Side-chain changes in a minibinder against the LeuA allosteric domain

The starting design is a 63-residue minibinder that lays its fourth strand alongside a strand of its target and rests its first helix against the beginning of a target helix. The target is a protein from the Terrabacteria group containing the allosteric (dimerisation) domain of 2-isopropylmalate synthase, LeuA. All structures and outcomes described here are computed predictions, plausible but untested by experiment.

Target sequence: MTGLSELPDSPDSPSTPDTPDDPLQLARWTATSGSNVRSRGAVVIASGDHAWRASADGNGAIDALYRAVDEALAGVLAGHPRLLAYDIHALGEGTDTIGAVTVRIAPPDIGGERGSGEYSGEARGPNIIAASIEAYIAALNAMLAEAHWSGATEAAGNRRGVTVSAGAAREQRADLDEGEAPHDTTAWFER

Starting binder sequence: DPYLEENLAAFGLKEKDFKVEEEIVSPDGYKLKLKLRNGELRIVVYFEDNKDTNSFRFRIEFQ

Backbone model:
């Protein structure tokens, strides 16, 4: 059949590295902080048809958001990136204030080519928290653009099934009957 | 300085937890290098306030 060469009929047909991974996109995030409580961050990160979501507590809003990203992507990265540096340069006054955030990371401490290198991401905007999480995603995309990272997001998405992501909470949800999942908020972890 | 405080707080850090290693004061502003008092955590913060450009820079390095 003329279409057979487009389908991998051979058991050794490559899952081709010519199919580039879709970049990570920050689909949604929230952060909450208070003087008397730990900060909490929640994220939804997408790559093509796959999505991962997580939340985390942290000692500040950026700490919590970065931890939430790390948790959401743990299956993609097989570990947590290491934050090496975080830099803000802000100009202007009032509504004209623009902050430029640069983040530098190293890959998770894993073996091989995936464990090597350092990567940077940048973002700008008047909302420094938004720019900070966008810069972190950009640094991760710079890392995942390496050829030796090809297929990581697709592999992780396929392992977690359809739309993904809920698997991390499955044990606790099964006990709770999940009749109480009424969030117009980003309550990623139910009790 | 409120900008320094706010950016430290985003990482759950407080200015009181750092010692000043360097401070340079000029007519245009000031620069600080801060090191976390707990030497086990090697966190260094650089902060600059520039009054001529009405700007600041905050950098935190983790080791």
């Amino acid at each position: 059949m003329t279409g057979l060469s487009e389908l991998p009929d051979s058991p050794d047909s490559p899952s081709t590295p010519d199919t580039p991974d879709d970049p990570l996109q920050l689909a949604r995030w929230t952060a909450t902080s208070g003087s008397n409580v730990r900060s909490r961050g929640a994220v939804v990160i997408a790559s093509g048809d796959h999505a991962w979501r997580a939340s985390a507590d942290g000692n500040g809003a950026i700490d919590a958001l970065y931890r939430a990203v790390d948790e959401a992507l743990a299956g993609v990265l097989a570990g947590h990136p290491r934050l090496l540096a975080y830099d803000i340069h802000a100009l202007g006054e009032g509504t004209d204030t623009i902050g430029a955030v640069t983040v530098r990371i190293a890959p998770p401490d894993i073996g091989g080519e995936r464990g090597s290198g350092e990567y940077s991401g940048e973002a700008r905007g008047p909302n420094i928290i938004a720019a900070s999480i966008e810069a972190y995603i950009a640094a991760l995309n710079a890392m995942l653009a390496e050829a030796h990272w090809s297929g990581a997001t697709e592999a992780a998405g396929n392992r977690r099934g359809v739309t993904v992501s809920a698997g991390a909470a499955r044990e606790q949800r099964a006990d709770l009957d999940e009749g109480e999942a009424p969030h117009d908020t980003t309550a990623w972890f139910e009790r | 300085d409120p900008y320094l405080e706010e950016n430290l707080a985003a990482f759950g850090l407080k200015e009181k937890d750092f010692k000043v290693e360097e401070e340079i004061v000029s007519p245009d502003g000031y620069k600080l290098k801060l090191k976390l008092r707990n030497g086990e955590l090697r966190i260094v913060v650089y902060f600059e306030d520039n009054k001529d450009t009405n700007s600041f820079r905050f950098r935190i390095e983790f080791q």

Along the paired strands, binder residues N54, F56, F58, I60 and F62 make backbone hydrogen bonds to target G92, A90, I88, Y86 and L84, respectively. Binder R57 forms a salt bridge with target D87. In the binder's helix, the A10 backbone bonds to target A61, I62 and D63, while F11 lies against target I62 and Y86. Each variant is made from the best design so far, the incumbent, and compared with it.

The first variant combines F11L, S55N, R57E and R59Y, and predicted affinity falls sharply. It has no reliable placement on the target, so only the old contacts offer clues. R57E puts a negative charge where the binder had paired with acidic target D87, and F11L removes a ring from target I62 and Y86. Either could contribute.

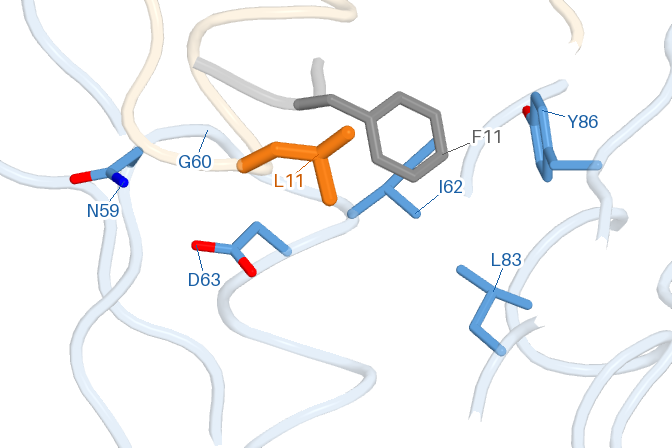
F11L near target I62 and Y86, with the variant laid onto the earlier pose, the old side chain gray, the new one orange and target residues blue. Each close-up shows one of several predicted models, with close polar atoms joined by dashes; the description keeps to bonds found in a majority of the models.

With N54W and F56I, the design is predicted to bind far worse. Binder N54 had rested against target E93, and F56 against target I88 and A90. A bulky indole beside the target loop, or a shorter, branched side chain over its strand, may upset this end of the pairing, but the new arrangement is too uncertain to tell.

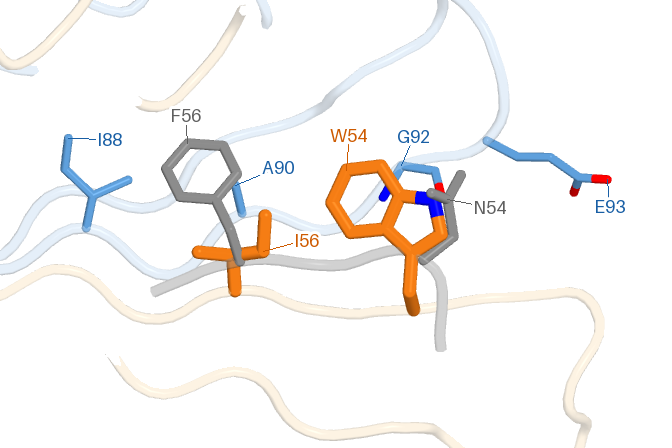
N54W and F56I beside target I88, A90, G92 and E93.

Pairing G12F with F56W leaves predicted affinity about the same. Tryptophan keeps phenylalanine's contacts with target I88 and A90, suggesting room for a larger ring, and the new F12 in the binder's loop only grazes target N59. Binder R59 gains a salt bridge to target D87 but also approaches the like charge of target R104. Neither change is kept.

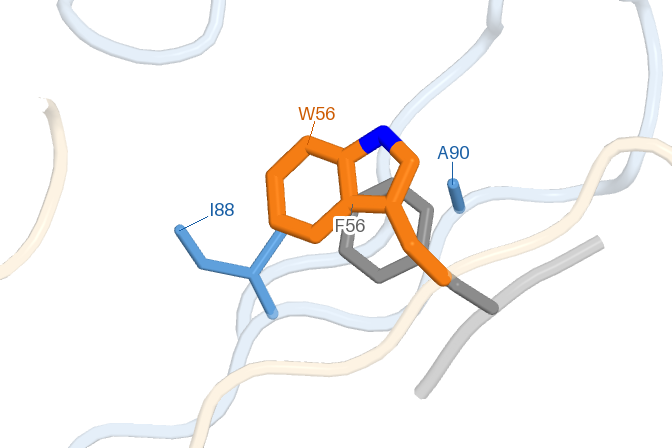
F56W with target I88 and A90.

A variant carrying G12S and N54L underperforms badly in silico, and no dependable complex emerges. Binder G12 had only brushed target N59 and G60, so its contacts explain little. The loop may need glycine's flexibility, although it accepted phenylalanine, or leucine may suit the neighbourhood of charged target E93 less well than asparagine does.

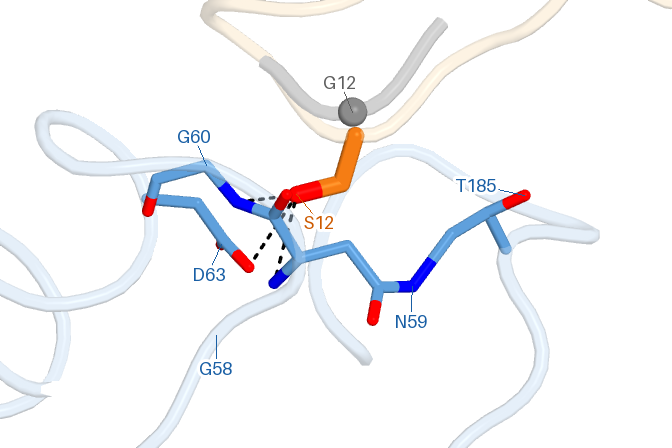
G12S near target G58, N59, G60 and D63.

Predicted affinity decreases steeply with A9Y, A10Q, S55I and F58N. Where this variant sits is unclear. A10Q brings a polar amide to a helix position touching hydrophobic target I62, and F58N takes away the ring that lay against target Y86 midway along the strand. Both are plausible costs, though neither is tested alone.

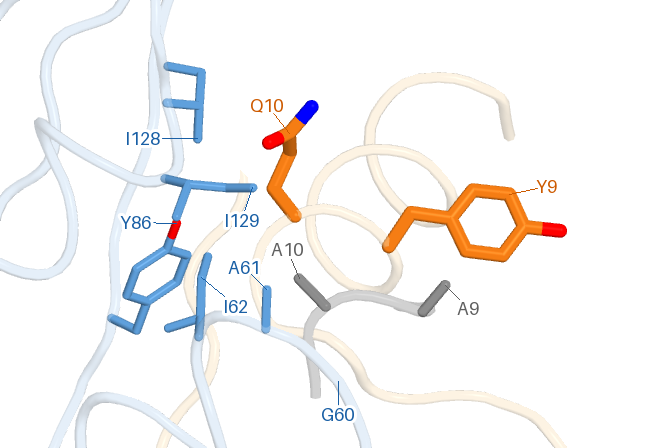
A10Q and A9Y near target G60, A61, I62 and I129.

The changes A10L and L41R raise predicted affinity greatly, and this variant becomes the incumbent. Leucine preserves the backbone bonds to target A61, I62 and D63 and extends the side-chain contact from target I62 to I129, a good chemical match for these aliphatic residues. R41, on the binder's third strand, merely skims target F189 and E190, while binder R59 gains a salt bridge to target D87. The contacts point toward leucine, but the two changes are not separated.

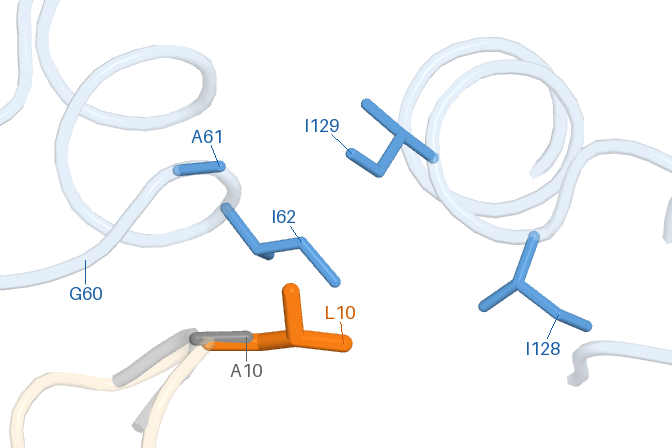
A10L among target A61, I62, I128 and I129.

Adding A9S, I24K, I60M and F62N gives a design predicted to bind worse. Asparagine at the end of the binder's strand retains the backbone bond to target L84 but loses the ring's packing against target L83 and L84, the likeliest cause. Binder M60 picks up a contact with target F189, S9 stays at the fringe, and K24 has no lasting contact.

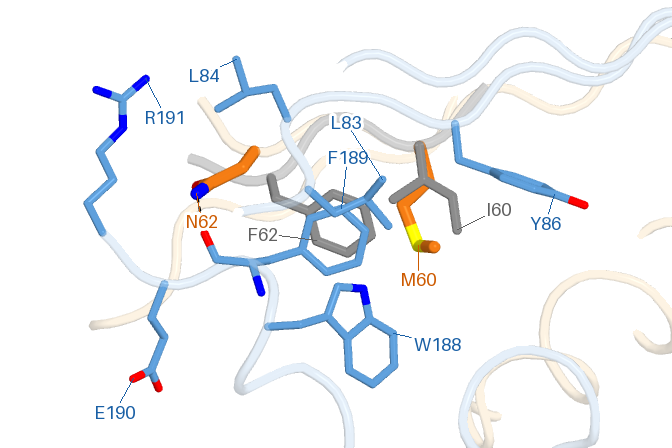
F62N and I60M with target L83, L84, Y86 and F189.

The variant with D1S, N38K, F56Y and F62W outperforms the incumbent in silico and replaces it. Where binder F62 touched target L83 and L84, the broader tryptophan also covers A85 and Y86. The binder shifts, bringing its F11 against target L83. Y56 holds the same contacts with target A90 as its predecessor, and binder S1 and K38 make no steady contact. Wider nonpolar coverage by W62 is a reasonable inference, although all four changes arrive, and are carried forward, together.

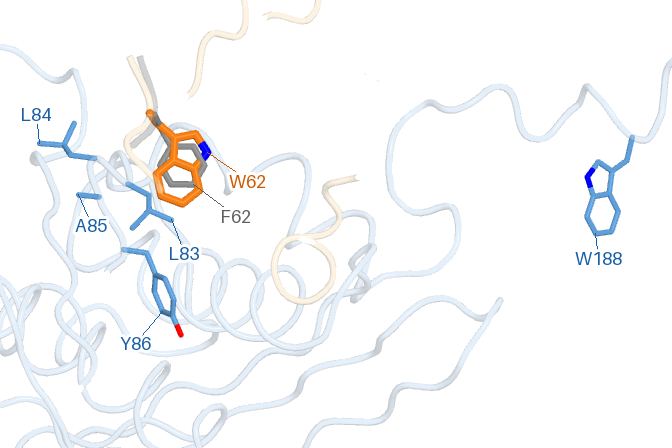
F62W beside target L83, L84, A85 and Y86.

Predicted affinity falls when L10M, F11I, S55Q and R57Y are introduced. Methionine loses leucine's contact with target I129 and the backbone bond to target A61. Tyrosine replaces the salt bridge to target D87 with a hydrogen bond, giving up the attraction between opposite charges. Binder I11 still touches the same target residues as F11, so the clearest losses lie at positions 10 and 57.

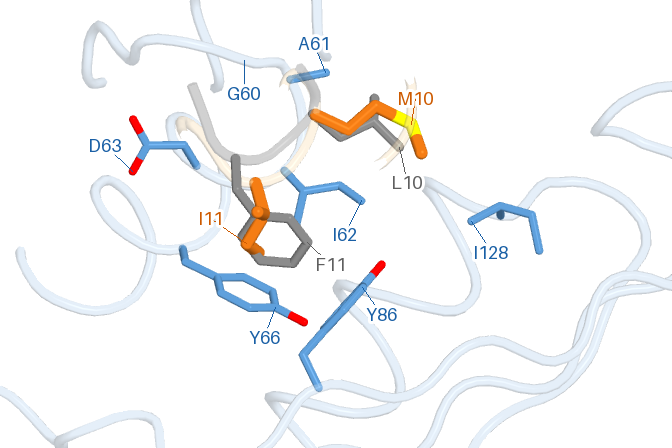
L10M and F11I near target A61, I62, Y66 and Y86.

A9I together with R59A is predicted to bind much worse. Binder position 9 remains in only glancing contact with target N59 and G60. Alanine at 59 still touches target D87 but cannot form a salt bridge, and as the binder moves, its F11 leaves target L83. This suggests that arginine is worth having here despite the nearby positive charge of target R104.

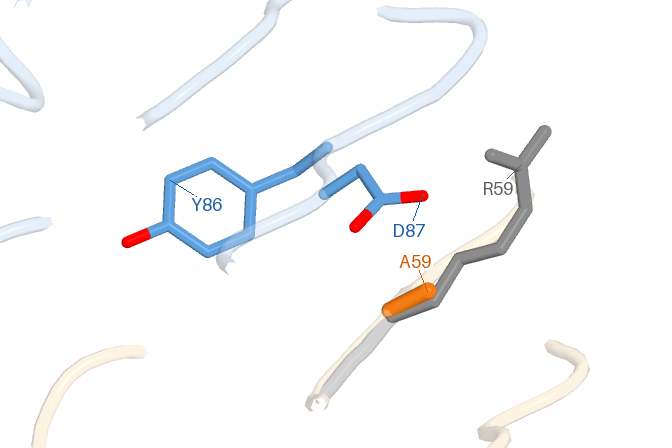
R59A beside target Y86 and D87, with the old binder laid onto the new pose.

The pair F11E and R57E brings a large decrease in predicted affinity. Binder F11 had nestled among target I62, Y66, L83 and Y86; glutamate loses Y66 and L83 and sets a charge against a largely nonpolar patch. At binder position 57, attraction to target D87 turns into a close approach of two negative charges. Both changes look unfavourable, and the pose moves.

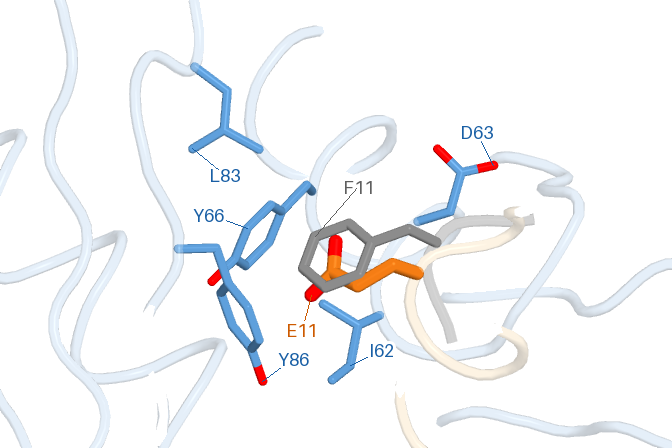
F11E among target I62, Y66, L83 and Y86.

Combining F11I with Y56H, the next variant underperforms by a wide margin in silico. Histidine maintains the contacts with target A90, whereas isoleucine, in a shifted pose, no longer reaches target Y66 or L83. Isoleucine did reach both in the earlier F11I variant, so its fit seems to depend on the accompanying changes, and histidine may share the blame.

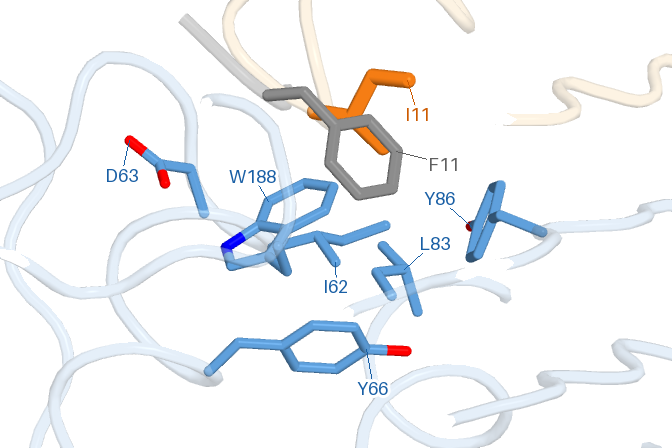
F11I with target I62, Y66, L83 and Y86.

With F11I, N54L, Y56E and I60K, predicted affinity drops far below the incumbent's. No trustworthy pose is available to explain it. The changes do place charges at binder strand positions that had paired with target A90 and Y86, on a mostly nonpolar surface, while also removing the ring at binder position 11.

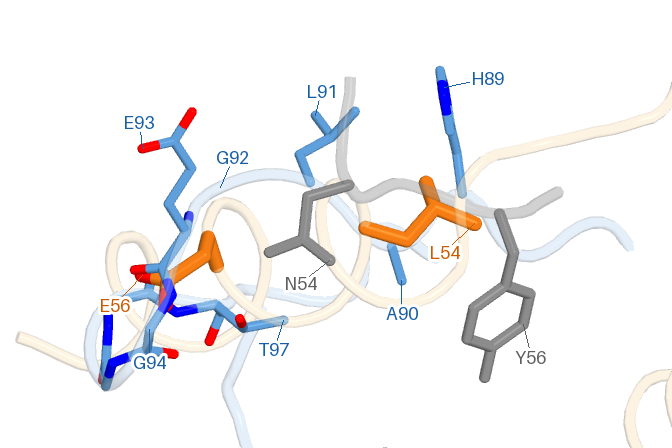
N54L and Y56E near target A90, G92 and E93, with the variant laid onto the earlier pose.

R57Q and E61F make no appreciable difference to predicted affinity. Glutamine hydrogen-bonds to target D87 in place of the salt bridge and stays against target H89, while binder F61 settles onto target A85, which glutamate had scarcely reached. A neutral hydrogen-bond donor may suffice at 57, or the new packing may offset a loss. The incumbent stays.

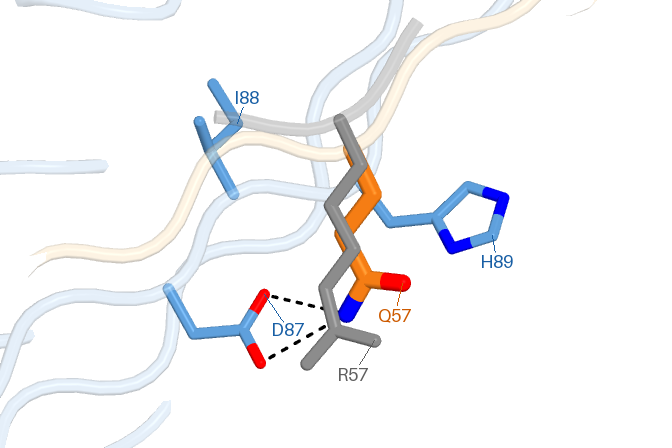
R57Q beside target D87, I88 and H89.

A variant bearing L10F, S55M, R57M and R59V is predicted to bind far worse. Replacing both arginines leaves target D87 without its salt bridges, a probable cost even though binder M55 now touches target L91. Binder F10 still reaches target I62 and I129, but the pose shifts, the backbone bond to target A61 disappears, and binder F11 parts from target L83.

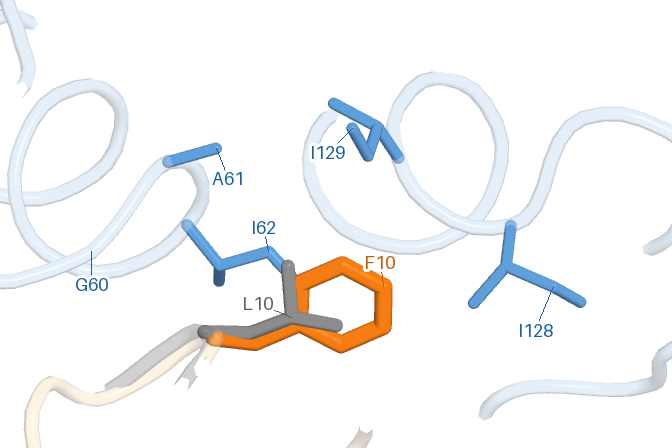
L10F among target A61, I62, I128 and I129.

The best design overall carries A10L and L41R together with D1S, N38K, F56Y and F62W. It is predicted to bind far better than the starting design, and its interface is modelled with confidence.

Final binder sequence: SPYLEENLALFGLKEKDFKVEEEIVSPDGYKLKLKLRKGERRIVVYFEDNKDTNSYRFRIEWQ

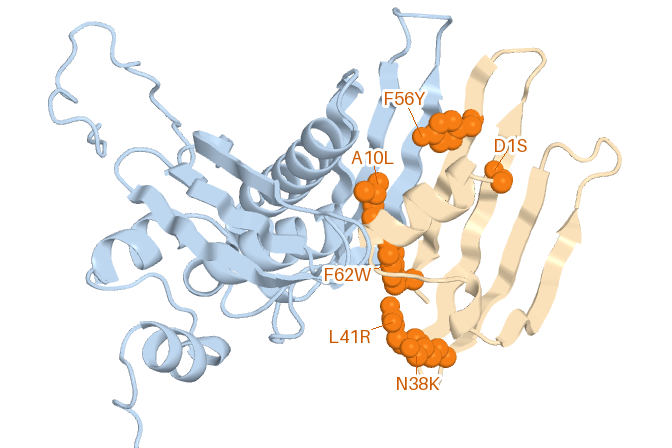
The whole final complex, with the target pale blue, the binder pale orange and side chains that differ from the start as orange spheres.

Against this target, the predictions favour a binder strand whose positions 56, 58, 60 and 62 pair through the backbone with target A90, I88, Y86 and L84. They favour large, mostly nonpolar side chains there: phenylalanine, tyrosine or tryptophan at 56, the original phenylalanine at 58 and isoleucine at 60, and tryptophan at 62 to spread from target L83 to Y86. On the strand's other face, they favour arginines at 57 and 59 beside target D87, with glutamine at 57 tolerated in the company of E61F. In the binder's helix, they favour leucine at 10 against target I62 and I129, and phenylalanine at 11 among target I62, Y66, L83 and Y86.

Because every variant combines changes, the cautions are inferences. The predictions argue against charged or small polar side chains at the nonpolar positions, trading the ring at 11 for an aliphatic group, and replacing N54 with a bulky hydrophobic residue near target E93. They also argue against stripping target D87 of its positive partners or facing it with another acid.